# A nanobody against a Vibrio CdiI immunity domain

This site on a Vibrio CdiI immunity protein domain-containing protein poses a mixed chemical problem. Its N-terminal loop offers hydrophobic side chains and backbone hydrogen-bonding groups, while the nearby helices combine nonpolar, polar and charged residues. All structures and binding outcomes here are computed, not measured.

Target sequence: MILNFNCIRYFISGYFHQDWDIYGSTDKDVIAYFVNKEPLDQVNTLISELENLLELDMDNETADIILKESGCGYYFQADGLNAMDWFSRIEGLLKTERTRRSV

Starting nanobody: QVQLVESGGGLVQAGGSLRLSCAASGRTVSELNMGWFRQAQGKEREFVATILAIGGAGYYTNSVKGRFTISRDDATNTVYLQMNSLKPEDTAIYYCAAVPAFDDDYNSPPNSIIYWGQGTQVTVSS

Predicted starting complex, target first:
């Protein structure tokens, strides 16, 4: 359901806050930590929320507000990404790490 | 809890207009991500439009872009779907849905409750 961003907020506030680098050296490392720490159904729900968000024709200003309201302290712009690019990168990394977890 | 009551459905000729209303109670609409879904006979429920608590921007499925407009009135605690240039393929039961934009306890994995209205029938004749 595209109405629900609760898992995105949990993910960003918990793992990409101002002290995000306690979990890893890069966003990829932090995402790997998340996928190995959290229950699989939480990982699956987060991926579903991201897929729904990415299907919207959302402007980057709104996406920036969602990240800011979720407490984002990761500076993805340093990698040349806008907010919607970074959501797309997060989804891809989550799917890759989910496959590696391969229960 | 949140209660949603839809109204404004009916029978209209192709090319016509209708405005659906979704009156919310229990929470202010400015705290909710709200939207409209529809279900045609024999089909799965599909997304139509959403309005986000953050920013108040409206988003639409491709088949309704440019024809439908979602809006919010905080004074009446109501969300609207303005449907213009209606087509027979818009015929469906339209459901209002809502979810709180954010839970207030981030220390545990969130539980999402989606609130649904009872639905209102829209029939577009050719």
């Amino acid at each position: 359901m595209i109405l629900n961003f609760n898992c995105i907020r949990y993910f960003i506030s918990g793992y990409f806050h101002q002290d995000w680098d306690i979990y890893g050296s890069t966003d990829k490392d932090v995402i790997a930590y998340f996928v190995n720490k959290e229950p699989l159904d939480q990982v699956n729900t987060l991926i579903s929320e991201l897929e729904n968000l990415l299907e919207l024709d959302m402007d980057n200003e709104t996406a920036d507000i969602i990240l800011k309201e979720s407490g984002c302290g990761y500076y993805f712009q340093a990698d040349g990404l806008n907010a919607m690019d970074w959501f797309s990168r997060i989804e891809g990394l989550l799917k890759t790490e989910r496959t590696r977890r391969s229960v | 809890q949140v209660q949603l009551v839809e109204s404004g459905g009916g029978l209209v000729q192709a090319g016509g207009s209708l405005r659906l209303s979704c009156a919310a109670s229990g929470r202010t609409v400015s705290e909710l991500n709200m939207g409209w879904f529809r279900q045609a006979q024999g089909k799965e429920r599909e997304f139509v439009a959403t309005i986000l608590a953050i920013g108040g921007a409206g988003y639409y499925t491709n088949s309704v872009k440019g024809r439908f407009t979602i809006s919010r009135d905080d004074a009446t605690n109501t969300v609207y779907l303005q449907m213009n240039s209606l087509k027979p393929e818009d015929t469906a039961i339209y459901y209002c849905a809502a979810v709180p934009a954010f839970d207030d306890d981030y220390n545990s994995p969130p539980n999402s409750i989606i609130y649904w209205g009872q639905g209102t029938q829209v029939t577009v004749s050719s």

Numbering is sequential along each chain and follows no antibody scheme. Target residues are labelled as such, and all others belong to the binder.

## Leu52Ser

Once Leu52Ser is introduced, predicted binding becomes far weaker than that of the starting design. Leu52 in CDR2 rests against target Phe5, and the variant cannot be placed reliably. A small, polar serine probably fails to cover the aromatic ring, so leucine stays.

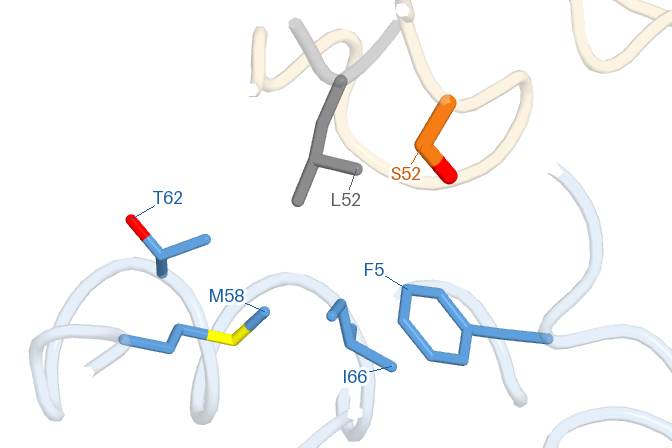
Leu52Ser near target Phe5, Met58, Thr62 and Ile66, with the old side chain gray, the new one orange and target residues blue. Here and below, any dashes link polar atoms that lie close in one sampled model; some don't hold up in repeat predictions, and the text doesn't count them.

## Asn33Ala/Pro110Ala

With Asn33Ala/Pro110Ala, modelled binding deteriorates. Asn33 in CDR1 hydrogen-bonds to the backbone of target Leu3, while Pro110 in CDR3 lies against target Asn6, Cys7 and Tyr10. No dependable pose emerges, and losing either the amide or the ring could be responsible. Neither edit is kept.

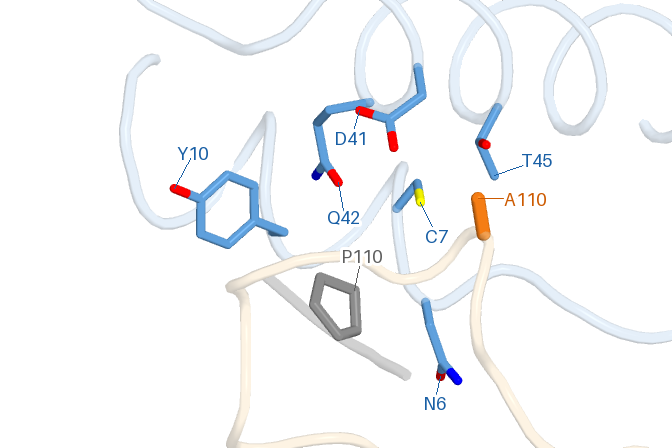
Pro110Ala, overlaid on the earlier design's pose, near target Asn6, Cys7 and Tyr10.

## Gly55Val

With Gly55Val in place, the nanobody is predicted to bind better. Gly55 in CDR2 has no stable partner, whereas valine reaches target Thr62 and Ile65, plausibly burying more helix surface. Elsewhere, Thr50 meets target Leu3, the Pro100 backbone replaces Ser112 in bonding to target Asn6, and Phe102 leaves target Glu69. Val55 is carried forward.

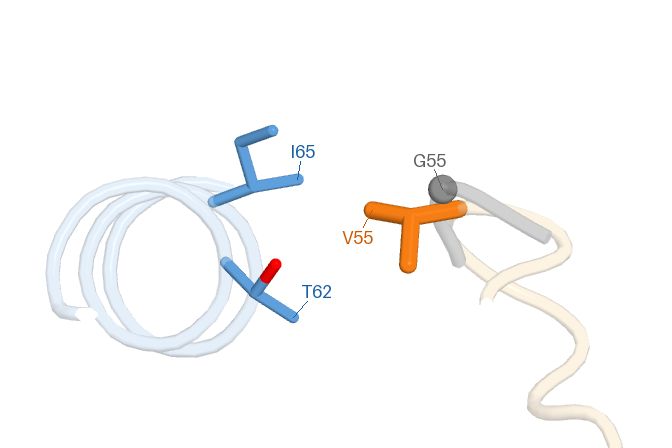
Gly55Val beside target Thr62 and Ile65.

## Pro109Glu/Ile114Leu

Pro109Glu/Ile114Leu underperforms the best design so far in the predictions and is dropped. In CDR3, glutamate gives up proline's contact with target Gln42, and residue 114 moves from target Met1 to target Ile2. Framework Phe47 and Trp116 lose their hold on that terminus, and Pro110 leaves target Asn6. Either edit could cause this loosening.

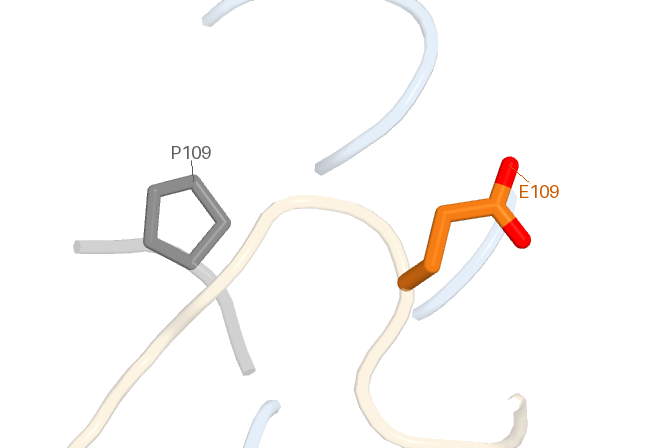
Pro109Glu, with the old binder overlaid on the new pose and no target residue close enough to draw.

## Ala101Tyr

The binder with Ala101Tyr is expected to bind more avidly than the best design so far. Ala101 in CDR3 only grazes target Asn6 and Arg9, and tyrosine extends that light touch to target Ile66 and Glu69. Broader coverage may help, though such marginal contacts do not fully explain the gain. Tyr101 is carried forward with Val55.

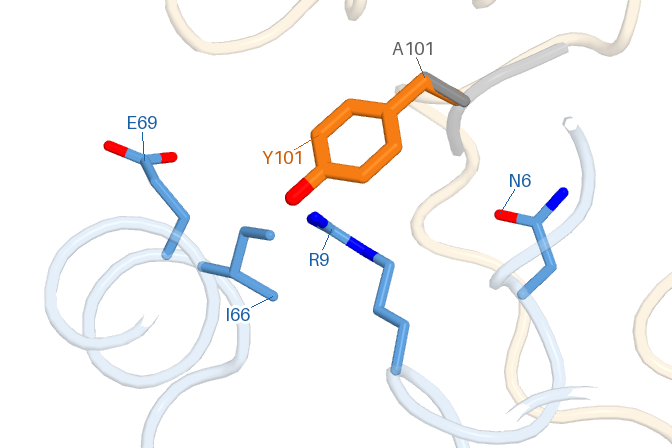
Ala101Tyr among target Asn6, Arg9, Ile66 and Glu69.

## Ser112Leu

Swap in Ser112Leu and computed binding ends up about the same. Ser112 in CDR3 has no persistent contact at this stage, while leucine leans on target Asn4. Nonpolar bulk against a polar amide apparently adds little, and serine stays.

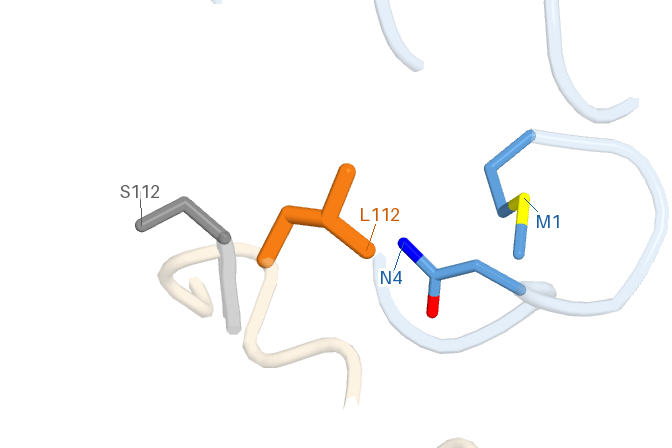
Ser112Leu near target Met1 and Asn4.

## Asn33Ser/Tyr59Phe

Asn33Ser/Tyr59Phe makes a weaker predicted binder and is not kept. Serine touches target Asn4 but lacks the hydrogen bond to target Leu3, while Phe59 in CDR2 preserves tyrosine's packing against target Leu56 and Met58. CDR3 gains hydrogen bonds, but Phe37, Thr50 and Ile54 lose contacts. The shortened residue 33 is the likelier cause, although the pair does not isolate it.

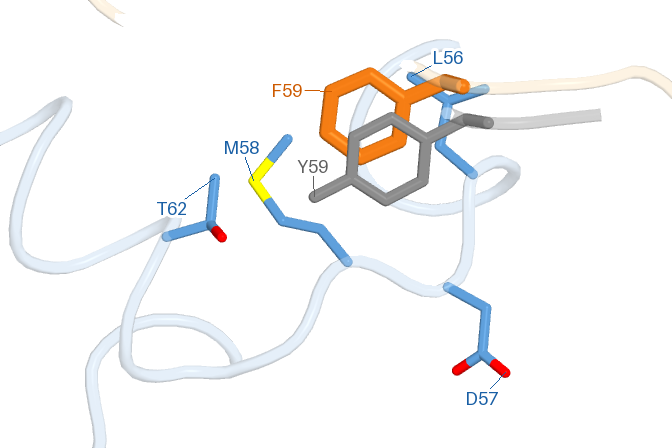
Tyr59Phe beside target Leu56, Asp57, Met58 and Thr62.

## Tyr59Ala/Asn111Leu

With Tyr59Ala/Asn111Leu, modelled binding deteriorates sharply, and both edits are dropped. Ala59 still reaches target Leu56 but loses target Met58, and Thr50 leaves target Leu3. Residue 111 in CDR3 has no lasting contact in either form. This points toward the missing aromatic ring, without excluding an effect of leucine on loop shape.

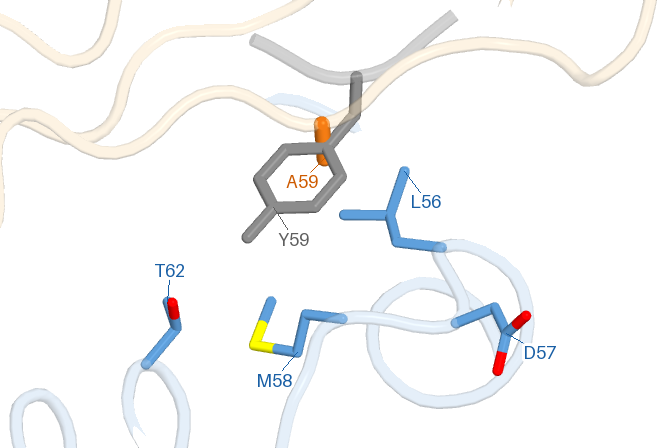
Tyr59Ala beside target Leu56, Asp57, Met58 and Thr62.

## Asn33Met

With Asn33Met in place, the nanobody is predicted to bind worse. Methionine spreads along the target from Leu3 to Asn6, but its side chain cannot replace asparagine's hydrogen bond. Thr50 also loses target Leu3, while Tyr59 and Phe102 gain hydrogen bonds. One well-placed polar bond seems worth more here than wider packing, so Asn33 stays.

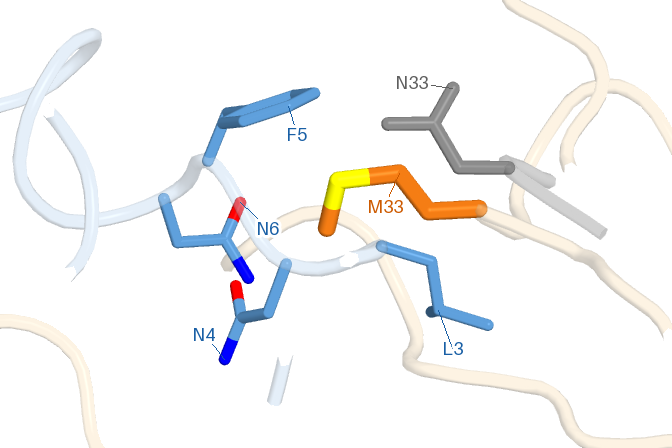
Asn33Met along target Leu3, Asn4, Phe5 and Asn6.

## Tyr101Val

Tyr101Val performs like the best design so far in the predictions. Valine trades tyrosine's glancing contacts for firmer packing against target Arg9, while Ile54 loses target Ile65 and Ile66. These changes may cancel, and an aromatic ring appears unnecessary. Tyr101 is retained.

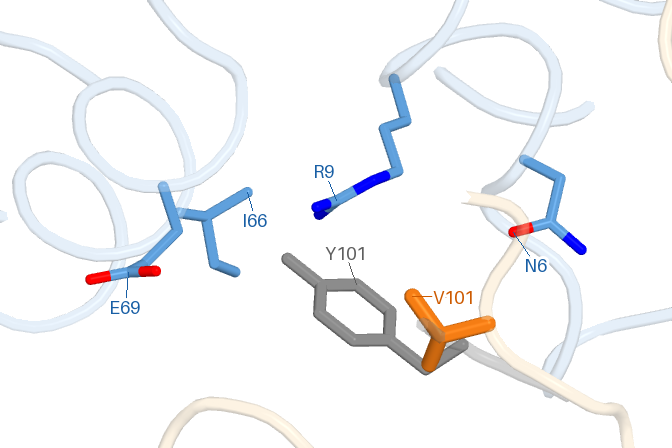
Tyr101Val among target Asn6, Arg9, Ile66 and Glu69.

## Tyr101Gly

The binder with Tyr101Gly is expected to bind less avidly and is set aside. Glycine keeps only a faint contact with target Asn6, although Phe102 gains packing and a backbone hydrogen bond with target Arg9. Removing the side chain probably sacrifices coverage or makes CDR3 too flexible.

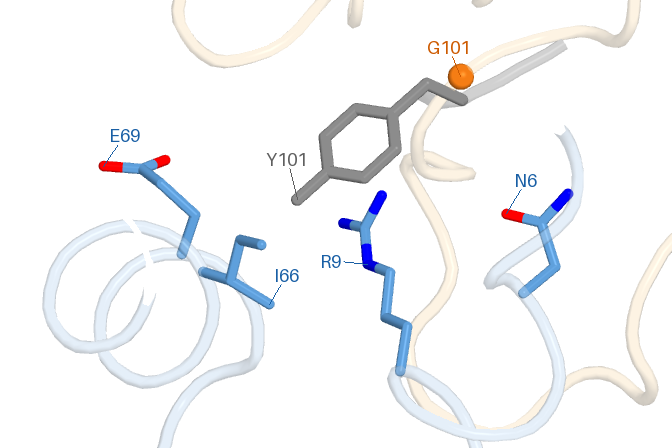
Tyr101Gly near target Asn6, Arg9, Ile66 and Glu69.

## Val99Glu/Pro110Gly

Swap in Val99Glu/Pro110Gly and computed binding ends up far weaker. Val99 in CDR3 touches target Asn4, and glutamate adds hydrogen bonds to the backbone of target Leu3 and Asn4. Gly110, however, abandons target Asn6, Cys7 and Tyr10. The binder shifts, with Phe37 and Phe47 losing target Ile2 and Thr50 losing target Leu3. Burying a charge and removing a rigid ring could both cost, and neither edit is kept.

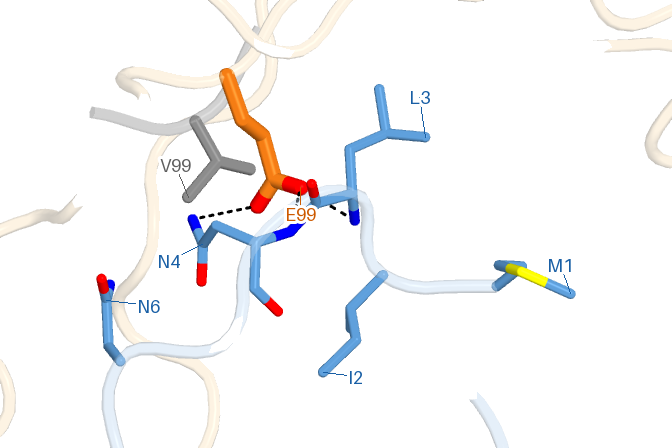
Val99Glu beside target Met1, Ile2, Leu3, Asn4 and Asn6.

## Met34Leu/Thr50Arg

Once Met34Leu/Thr50Arg is introduced, predicted binding becomes much weaker, and the pair is discarded. Met34 in CDR1 brushes target Leu3, and Thr50 in CDR2 sits against it. The variant has no trustworthy pose. A long, charged arginine may crowd this nonpolar contact, though Leu34 could also disturb the nanobody's core.

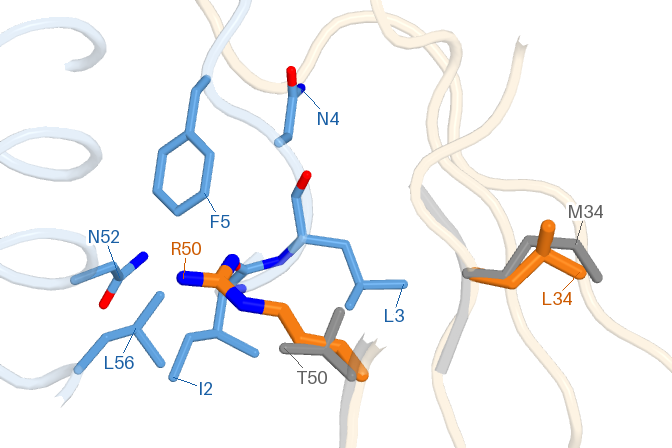
Met34Leu/Thr50Arg, overlaid on the earlier design's pose, near target Ile2, Leu3, Phe5 and Leu56.

## Val55Ile/Tyr59Ala

With Val55Ile/Tyr59Ala, modelled binding deteriorates steeply, and neither edit is kept. Ile55 holds target Ile65 but exchanges target Thr62 for Glu69, while Ala59 keeps only target Met58. Leu52 and Lys65 gain contacts, but Thr50 and Ile54 lose packing. Two heavy losses now share Tyr59Ala, which suggests that the ring matters, although neither tests it alone.

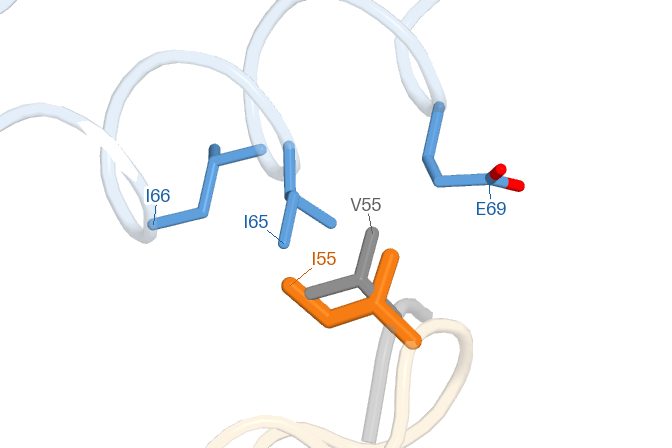
Val55Ile, with the old binder overlaid on the new pose, near target Ile65, Ile66 and Glu69.

## Val55Ala/Tyr101Leu

With Val55Ala/Tyr101Leu in place, the nanobody is predicted to bind better than the best design so far. Ala55 releases target Thr62 but keeps target Ile65, and Leu101 settles against target Arg9, which tyrosine only skims. Phe102 gains packing against target Asn6 and backbone hydrogen bonds to target Asn6 and Arg9. The smaller side chains may let CDR3 seat more closely, but neither edit can take the credit alone. Both are carried forward.

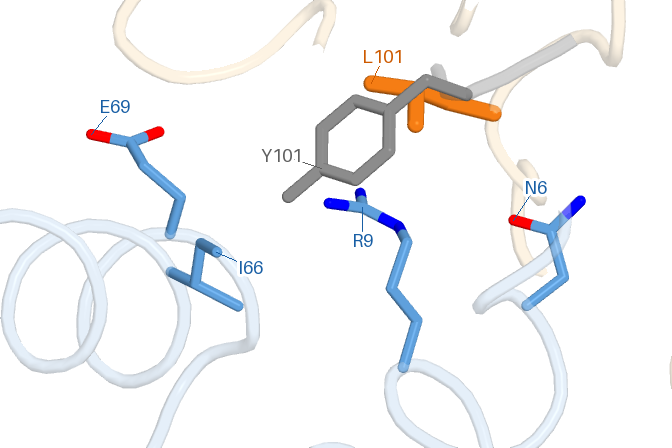
Tyr101Leu among target Asn6, Arg9, Ile66 and Glu69.

## Ala98Phe

Ala98Phe falls far below the best design so far in the predictions and is dropped. Ala98, at the base of CDR3, just reaches target Leu3, and the variant yields no reliable complex. There is probably no room for a phenyl ring, perhaps within the nanobody itself.

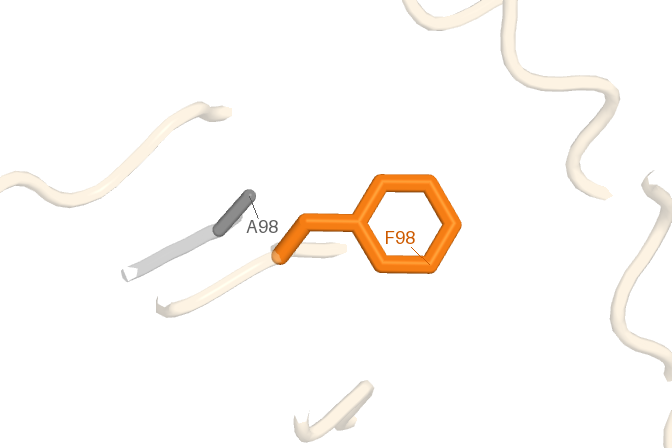
Ala98Phe, with no target residue close enough to draw.

## Ala98Ser

The binder with Ala98Ser is expected to bind about as avidly as the best design so far. Serine grazes target Leu3 just as alanine does, which suggests that size matters more here than polarity. Ala98 stays.

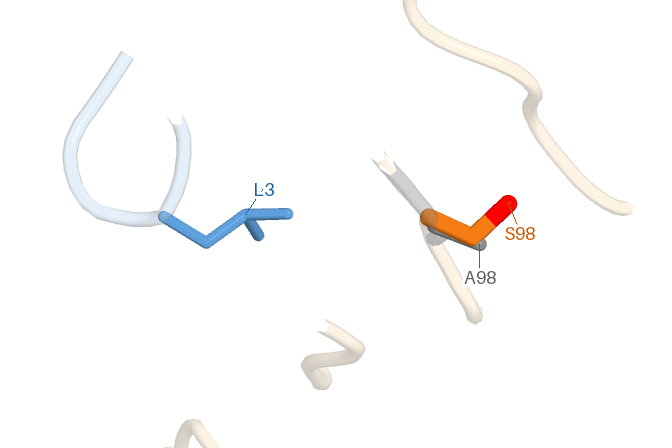
Ala98Ser near target Leu3.

## The resulting design

The best design overall comes from the Val55Ala/Tyr101Leu variant. It differs from the start by Gly55Ala/Ala101Leu and is predicted to bind far better, with a confidently modelled interface.

Final sequence: QVQLVESGGGLVQAGGSLRLSCAASGRTVSELNMGWFRQAQGKEREFVATILAIAGAGYYTNSVKGRFTISRDDATNTVYLQMNSLKPEDTAIYYCAAVPLFDDDYNSPPNSIIYWGQGTQVTVSS

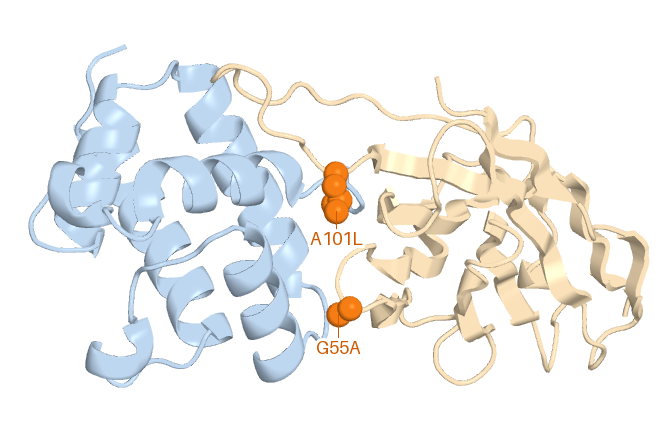
The final complex, with the target pale blue, the binder pale orange and the Gly55Ala/Ala101Leu side chains as orange spheres.

## What this target wants

At the target's N-terminus, the predictions favor a largely nonpolar cradle, with Phe37, Phe47, Thr50, Val99, Ile114 and Trp116 around target Met1, Ile2 and Leu3. They also favor the Asn33 amide bonding to the backbone there, since every variant replacing it fares worse.

In CDR2, they favor hydrophobic cover: Leu52 on target Phe5, Ile54 and a small aliphatic residue 55 on target Ile65, and probably an aromatic residue 59 over target Leu56 and Met58. In CDR3, they favor a side chain larger than alanine at 101, Pro110 against target Asn6, Cys7 and Tyr10, and backbone hydrogen bonds to target Asn6 and Arg9.

The predictions argue against serine at 52, glycine at 101 and bulk at 98. Paired edits also caution against introducing charge at 50, 99 or 109, or removing the rings at 59 and 110. Additional contacts alone do not reliably improve predicted binding, particularly when they displace existing ones.